Side-chain swaps in an antibody Fv against SdhE

The target is the FAD assembly factor SdhE from Acetobacteraceae.

Target sequence: MPPVTIPDEAPGDAETLPPRQRRMLFRALHRGTKECDLMLGGFVRRNIADFSGPELAELERILEMPDVDLTDWLSGRRPVPEEARGPLLDRIISAAGEPGSGMPDEIR

Starting Fv, with heavy (H:) and light (L:) chains each numbered sequentially: VH: QVQLQQPGAELVKPGASVKLSCKASGYTFEDYSMNWVKQRPGQGLEWIGNIYPYNGRTNYNEKFKRKATLTVDTSSSTAYMQLSSLTSDDSAVYYCVRLYFFEPSKVYWGQGTLVTVSA VL: DIVMTQAAPSVSVTPGESVSISCRSSKSVPDYLGLNTLYWFLQRPGQSPQLLIYRSNKRASGVPDRFSGSGSGTAFTLRISRVEAEDVGVYYCLQSDLDSLTFGAGTKLELK

Modelled complex:
């Protein structure tokens, strides 16, 4: 897990986001399980300032999905059904598999 | 403009339950978590738990999992904490606090409700 | 679980002089998400706590510049220069993770 230096005005600060993105960030970070909050919320926090219109639209759909399904898909415990797939979800799943993306060894 | 309004005091009997309220105004209630904090007389601050109003999800300090139940009524922008099986150890001031670490400069405290548990 | 330790339960200072209050955390700042969630609060007698410092070293609105925060990793310091009578109270550090808050036990500032 690489060390990260936090700037004083860090990306993903809700005070710097438009209202739509601020709400989506809040909901991505506060889902249902710590696993999901780390994997989904962490990714959204790092990237939401740069999401395109289509990515924001897909994020809105992702935020409506059940926490258990998202957690299982992001962790790789179950395959993603075809009707849930999309470019953003694929990016999130790919990022969840990378070192330092959201599942540190020290979480108890 | 942001205000968290709590009743000043509650007098309750041992073994009973009490439901404390925190009415929020001046912001979009569903967009922020609400925290509850206990402070016994002459003692420090203890986090009890929080709730996310948009989905009702709660997180509890393990010490309070069997004592406190957090709920919200989004239509009235009000957060609630029910304390059960009251004892004298529950006599304290209870604060609601809007604290969101992605808006860390904007922290709002209620005035606190003094709960007194006596026979 | 985060443990926040304020080793000194109280400090005494002569008015007009400086004092430092220490806080140690069991978990590093920034956290595993890269977030700095270290706060300092002052609770004056009979009042709700007041935010002084956020992100370890940023002063909240209206807080005089004689209050300053410093530190990183697991060790943090609140420095108060030119201490005045209105600075009397209990100082708490706080760290959050994504879902929870943890307060230090508090350090009471008293005037000599």
């Amino acid at each position: 897990m690489p060390p990260v230096t936090i700037p004083d005005e860090a990306p993903g600060d809700a005070e710097t986001l438009p209202p739509r993105q601020r709400r989506m960030l809040f909901r991505a970070l506060h889902r249902g399980t710590k696993e999901c909050d780390l994997m989904l919320g962490g990714f959204v926090r790092r990237n939401i300032a740069d999401f395109s219109g289509p990515e924001l639209a897909e994020l809105e759909r992702i935020l409506e999905m059940p926490d258990v399904d998202l957690t299982d898909w992001l962790s790789g415990r179950r395959p993603v059904p075809e009707e849930a797939r999309g470019p953003l979800l694929d990016r999130i799943i790919s990022a969840a598999g990378e070192p330092g993306s959201g599942m540190p060894d020290e979480i108890r | 403009q942001v205000q968290l309004q709590q009743p000043g005091a509650e007098l309750v009997k041992p073994g009973a339950s009490v439901k404390l309220s925190c009415k929020a105004s001046g912001y979009t209630f569903e967009d922020y978590s609400m925290n509850w904090v206990k402070q016994r007389p002459g003692q420090g601050l203890e986090w009890i738990g929080n709730i996310y109003p948009y989905n009702g999800r709660t997180n509890y300090n393990e010490k309070f999992k069997r004592k406190a139940t957090l709920t919200v009524d989004t239509s009235s922008s009000t957060a609630y904490m029910q304390l059960s099986s009251l004892t004298s150890d529950d006599s304290a001031v209870y604060y609601c606090v809007r604290l969101y670490f992605f808006e860390p400069s904007k922290v709002y405290w209620g005035q606190g409700t003094l709960v007194t548990v006596s026979a | 679980d985060i443990v926040m330790t304020q080793a000194a339960p109280s400090v005494s200072v002569t008015p007009g002089e400086s004092v430092s209050i220490s806080c140690r955390s069991s978990k590093s700042v920034p956290d595993y998400l890269g977030l700095n969630t270290l706060y300092w609060f002052l609770q004056r007698p009979g009042q709700s706590p007041q935010l002084l410092i956020y992100r370890s070293n940023k002063r909240a609105s209206g807080v005089p510049d004689r209050f300053s925060g410093s530190g990183s990793g697991t060790a943090f310091t609140l420095r108060i220069s030119r201490v005045e009578a209105e600075d009397v109270g209990v100082y708490y550090c706080l760290q959050s993770d994504l879902d929870s808050l943890t307060f230090g036990a508090g350090t009471k500032l008293e005037l000599k």

All structures and binding effects here are computed predictions, not laboratory measurements.

The first variant is H:Tyr54Trp + H:Arg57Asn + H:Glu103Lys. In CDR-H2, H:Tyr54 lies against target Phe26 and Arg27 and hydrogen-bonds to the backbone of target Arg27 and His30, while H:Arg57 rests on target Arg31. H:Glu103, in CDR-H3, forms a salt bridge with target Arg22 but also sits against the like-charged Glu15. Predicted binding is sharply reduced, and no reliable complex emerges. Lysine would face Arg22 with the same charge and tryptophan lacks the tyrosine hydroxyl, so several explanations are plausible.

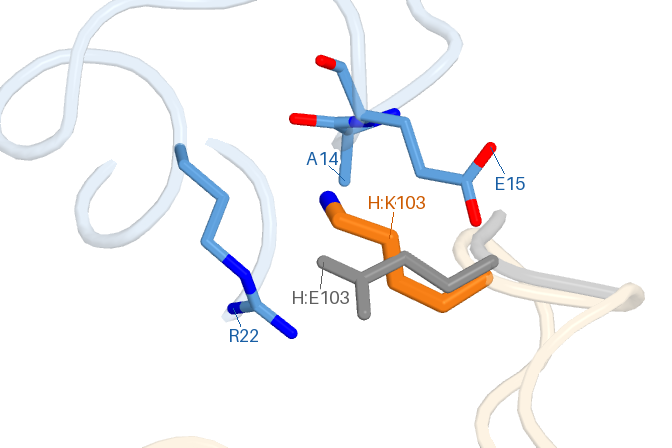
H:Glu103Lys overlaid on the parent pose near target Glu15 and Arg22, with the old side chain gray, the new one orange and target residues blue. Dashes in these pictures mark polar contacts in a single prediction; the text follows the consensus of the predictions, so the two can differ.

Next comes H:Tyr54Phe + L:Pro30Gln, which removes the hydroxyl from that same tyrosine and replaces a CDR-L1 proline that has no stable target contact. The pair is predicted to be strongly deleterious, leaving the binding mode uncertain. Phenylalanine keeps the ring, which suggests the hydrogen bonds matter, although losing the proline could also loosen its loop.

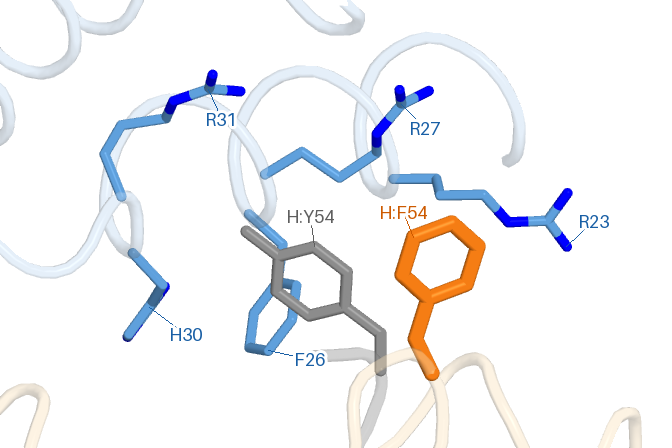
H:Tyr54Phe beside target Phe26, Arg27 and His30.

H:Tyr32His + H:Tyr54Leu + H:Phe102Leu replaces three aromatics. Besides the H:Tyr54 contacts, this involves H:Tyr32 in CDR-H1, which leans on and hydrogen-bonds to target Arg22, and H:Phe102 in CDR-H3, which meets target Leu29 and Arg45. By the score it is far inferior, and the model cannot place it with confidence. Three smaller side chains probably give up too much contact surface.

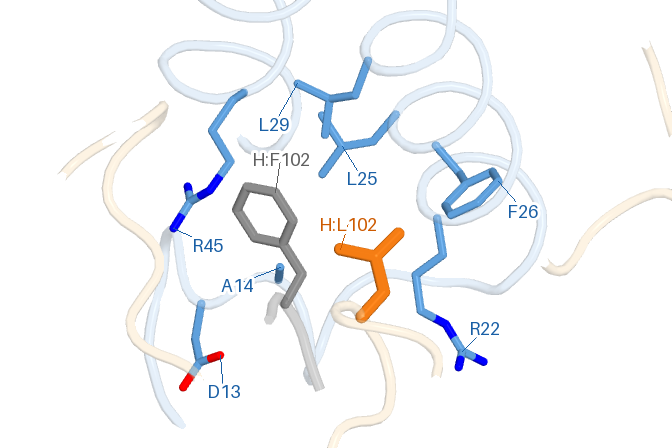
H:Phe102Leu among target Arg22, Phe26, Leu29 and Arg45.

H:Glu103Ile + L:Asp99Ala removes two acids that sit near target acids: H:Glu103 by Glu15, and L:Asp99 of CDR-L3 by Asp37. Predicted binding drops steeply, with no dependable pose. Isoleucine cannot form the salt bridge to target Arg22, which may be worth more than any repulsion relieved.

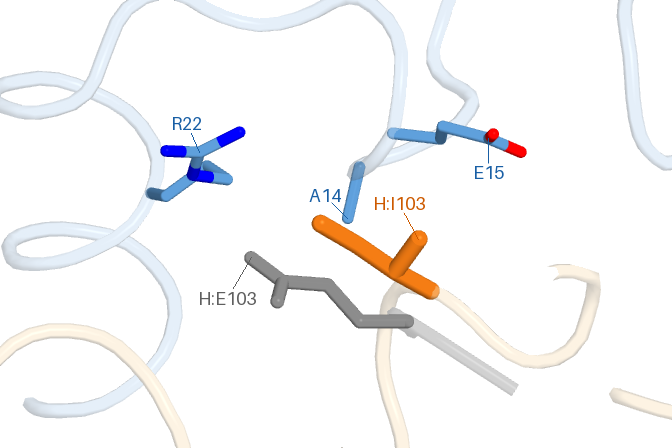
H:Glu103Ile near target Ala14, Glu15 and Arg22.

In H:Glu30Asp + H:Tyr100Met, the CDR-H1 glutamate only grazes target Phe26, whereas the CDR-H3 tyrosine presses against target Phe26 and His30. This variant is predicted to be beneficial and becomes the parent sequence. H:Asp30 stays marginal, and H:Met100 keeps the Phe26 contact but not His30. H:Phe102 now reaches Phe26 too, and H:Glu103 no longer has its charge close to target Glu15. A slim, flexible side chain at H:100 may let the loop settle better, though neither swap is tested alone.

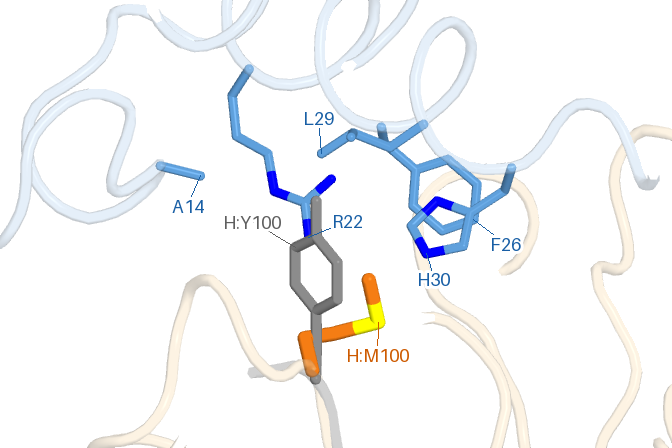
H:Tyr100Met beside target Phe26 and His30.

H:Tyr52Phe + H:Tyr54Ile changes two CDR-H2 tyrosines. H:Tyr52 rests on target His30, while H:Tyr54 covers target Phe26 and Arg27 and bonds to the His30 backbone. The result is much inferior by the score, and no convincing complex forms. With both hydroxyls and one ring gone, the loop presumably loses its hold around His30.

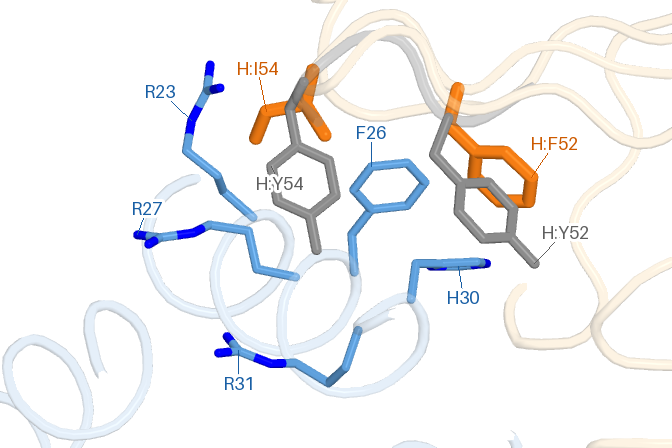
H:Tyr52Phe and H:Tyr54Ile around target Phe26, Arg27 and His30.

L:Leu35Asp + L:Thr37Val alters CDR-L1, where the leucine lies along target Arg45 and the threonine makes no lasting target contact. Predicted binding is improved, and both swaps join the parent sequence. L:Asp35 only brushes target Ala10, Pro11 and Arg45, L:Val37 stays clear of the target, and L:Arg55 now comes near the like-charged Arg45. An acid between two arginines could be electrostatically helpful, but these contacts do not clearly explain the gain.

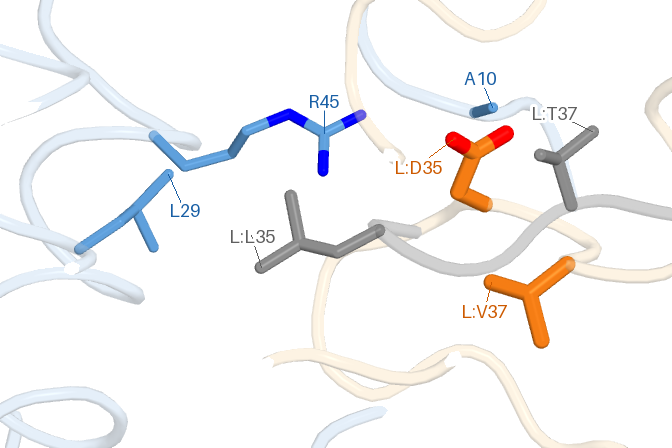
L:Leu35Asp and L:Thr37Val, with target Ala10, Leu29 and Arg45.

L:Gly34His + L:Leu98Phe enlarges two residues. The CDR-L1 glycine skims target Ala10 and Pro11, and the CDR-L3 leucine fits against target Leu29, Asp37 and Leu38. The combination is predicted to be highly deleterious, and its placement is unreliable. Either ring might crowd the interface, or the loop may need glycine's backbone freedom.

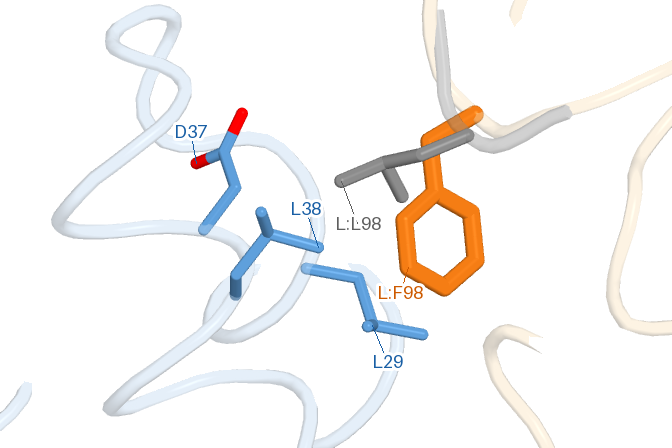
L:Leu98Phe overlaid on the parent pose by target Leu29, Asp37 and Leu38.

The next variant is H:Phe102Leu + H:Lys106Asn, both in CDR-H3. In this parent, H:Phe102 is surrounded by target Ala14, Arg22, Leu25, Phe26, Leu29 and His30, with a backbone-to-backbone hydrogen bond to Ala14. H:Lys106 makes only glancing contact with target Glu15. Predicted binding is greatly reduced, without a trustworthy pose. Leucine likely underfills this largely hydrophobic pocket, though losing a positive charge near Glu15 may contribute.

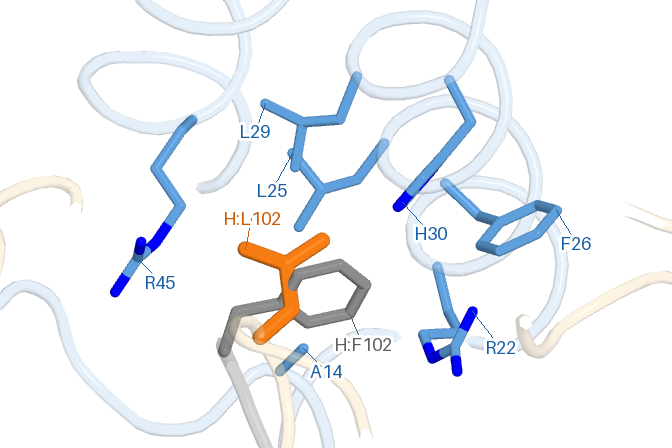
H:Phe102Leu overlaid on the parent pose among target Ala14, Leu25, Phe26 and Leu29.

H:Tyr54Leu + H:Lys106Arg keeps the positive charge near target Glu15 and replaces the tyrosine that bonds to the target backbone at Arg27 and His30. It scores as far inferior, with no well-defined complex. Since lysine to arginine is a mild change at a peripheral site, the missing ring and hydroxyl are the likelier cause.

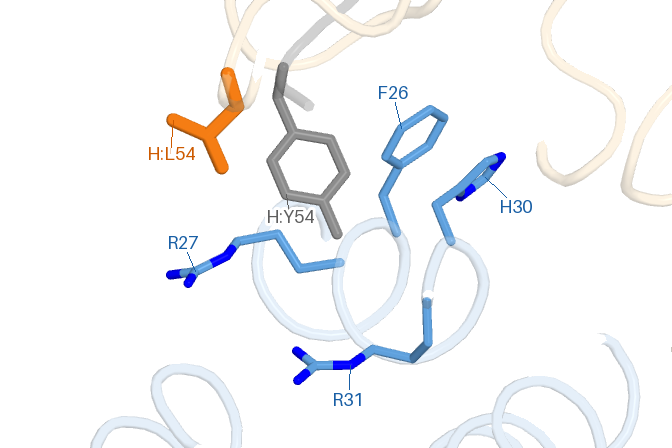
H:Tyr54Leu beside target Phe26, Arg27 and His30.

H:Tyr32Ile + H:Tyr54Trp puts a branched aliphatic residue where a ring lies on target Arg22, and a larger ring where H:Tyr54 meets target Phe26 and Arg27. A strongly deleterious effect is predicted, and the docking is again uncertain. Tryptophan probably cannot reproduce tyrosine's hydrogen-bond geometry, and isoleucine offers the arginine no aromatic face.

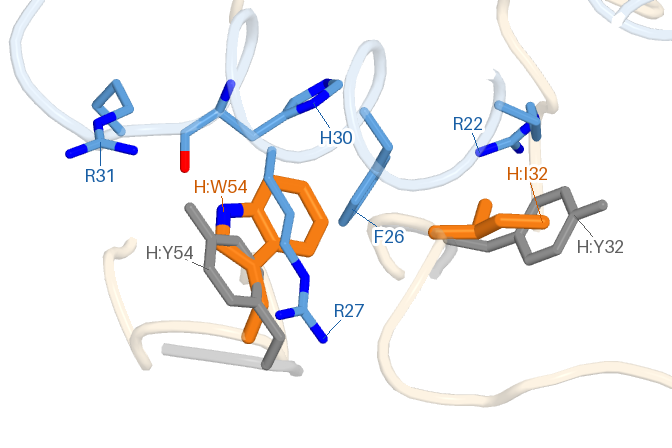
H:Tyr32Ile and H:Tyr54Trp overlaid on the parent pose near target Arg22, Phe26 and Arg27.

In H:Thr28Asn + H:Tyr52Arg + L:Pro30Ile, the CDR-H1 threonine has a faint contact with target Arg23, the tyrosine sits on target His30, and the proline has no steady partner. Predicted binding falls far below the parent's. H:Arg52 still touches His30, while H:Asn28 and L:Ile30 hold no stable contacts. The pose shifts, H:Tyr54 loses its bond to the target Arg27 backbone, and L:Tyr32 leaves target Pro104. Arginine may suit this basic patch poorly, but the other swaps could also drive the shift.

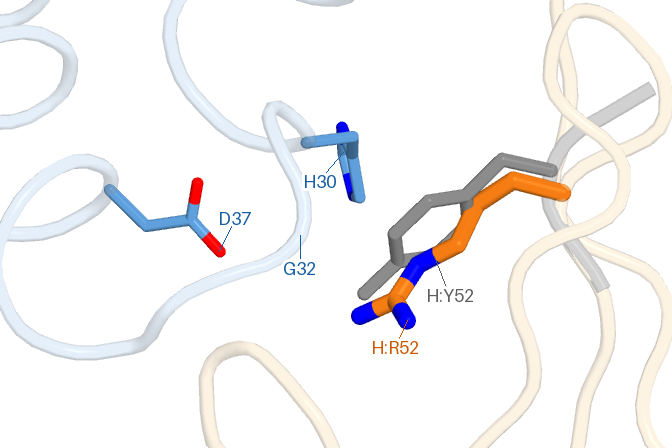
H:Tyr52Arg near target His30, Gly32 and Asp37.

H:Met100Glu + H:Ser105Gly + L:Tyr32Asp touches both chains. The methionine contacts target Phe26, the CDR-H3 serine grazes target Glu15, and the CDR-L1 tyrosine lies on target Leu38 and Pro104. This variant is superior by the score and becomes the parent sequence. H:Glu100 contacts Phe26 and His30 and hydrogen-bonds to His30, as H:Tyr52 now does too. H:Gly105 has no steady contact, and L:Asp32 only brushes target Gly102. H:Phe102 loses its Ala14 hydrogen bond and His30 contact, and L:Leu98 lets go of target Leu29. The new bonds to His30 plausibly outweigh these losses, although no swap is isolated.

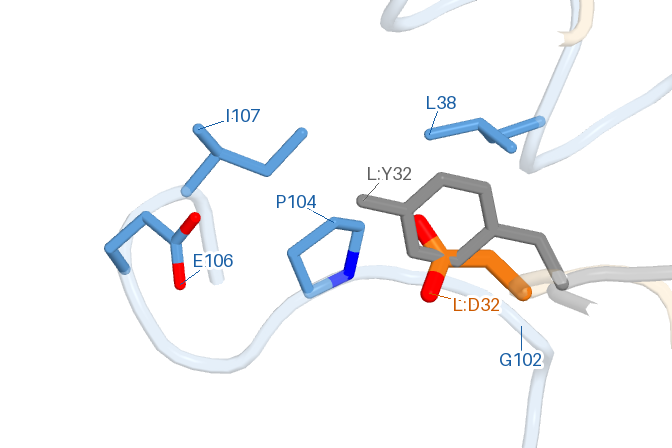
L:Tyr32Asp near target Leu38, Gly102 and Pro104.

H:Tyr32Ile + L:Asp32Ser replaces the ring on target Arg22 and the aspartate at the edge of target Gly102. Predicted binding is heavily reduced, and the model settles on no credible pose. Given how little the aspartate touches, the tyrosine is the stronger suspect, though a charge effect remains possible.

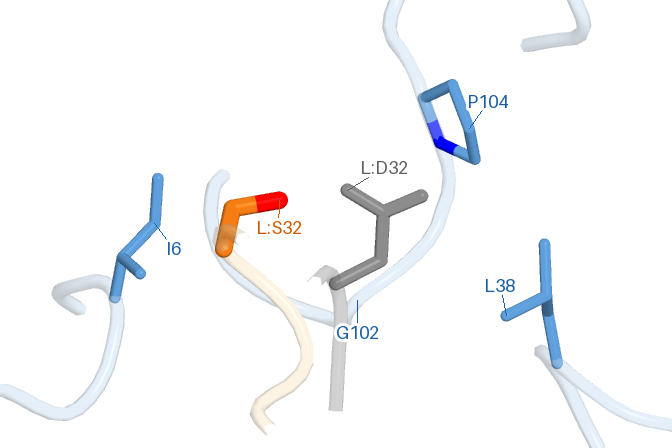
L:Asp32Ser overlaid on the parent pose near target Leu38, Gly102 and Pro104.

H:Tyr54Leu + H:Glu100Asp changes two residues that both contact target Phe26 and hydrogen-bond to His30, the tyrosine through the target's backbone. The variant is predicted to be severely deleterious. The Fv adopts a different pose, with H:Leu54 against target Arg20 and H:Asp100 in a salt bridge with target Arg23. Leucine cannot supply the tyrosine's bonds and aspartate may be too short, so the original site probably no longer holds the Fv.

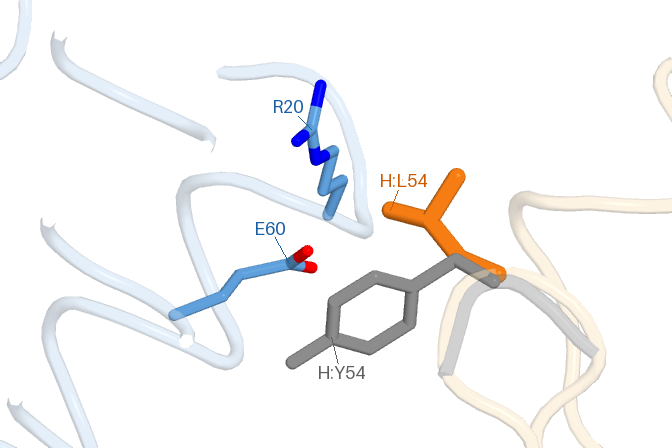
H:Tyr54Leu near target Arg20 and Glu60, with the parent binder overlaid on the new pose.

The best design overall carries H:Glu30Asp + H:Tyr100Glu + H:Ser105Gly + L:Tyr32Asp + L:Leu35Asp + L:Thr37Val. It is far superior to the start by the score, with a confidently predicted interface.

Final sequence: VH: QVQLQQPGAELVKPGASVKLSCKASGYTFDDYSMNWVKQRPGQGLEWIGNIYPYNGRTNYNEKFKRKATLTVDTSSSTAYMQLSSLTSDDSAVYYCVRLEFFEPGKVYWGQGTLVTVSA VL: DIVMTQAAPSVSVTPGESVSISCRSSKSVPDDLGDNVLYWFLQRPGQSPQLLIYRSNKRASGVPDRFSGSGSGTAFTLRISRVEAEDVGVYYCLQSDLDSLTFGAGTKLELK

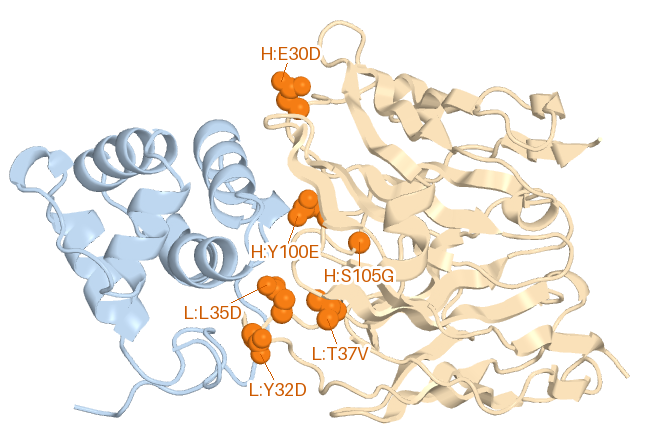
The final complex, with the target pale blue, the binder pale orange and the side chains that differ from the start as orange spheres.

The predictions favor a binder built around target Arg22 to His30. Keep tyrosine at H:54 for ring contact and hydrogen bonds to the target backbone, phenylalanine at H:102 against target Leu25, Phe26 and Leu29, and tyrosine at H:32 against target Arg22. Target His30 is best served by hydrogen-bonding partners, namely H:Tyr52 and H:Glu100, with H:Asn55 on its backbone.

Around that core, the final model favors complementary charges: H:Asp31 with target Arg23, H:Glu103 with Arg22, L:Asp35 with Arg45, and H:Arg57 with Asp67. L:Leu98 supplies a modest-sized side chain against target Asp37 and Leu38.

The changes to avoid are replacing H:Tyr54, shrinking the rings at H:32 and H:102, removing the acid at H:103, placing arginine at H:52, and adding bulk at L:34 and L:98. Every variant combines swaps, so these preferences are inferences, with the most repeated support for H:Tyr54.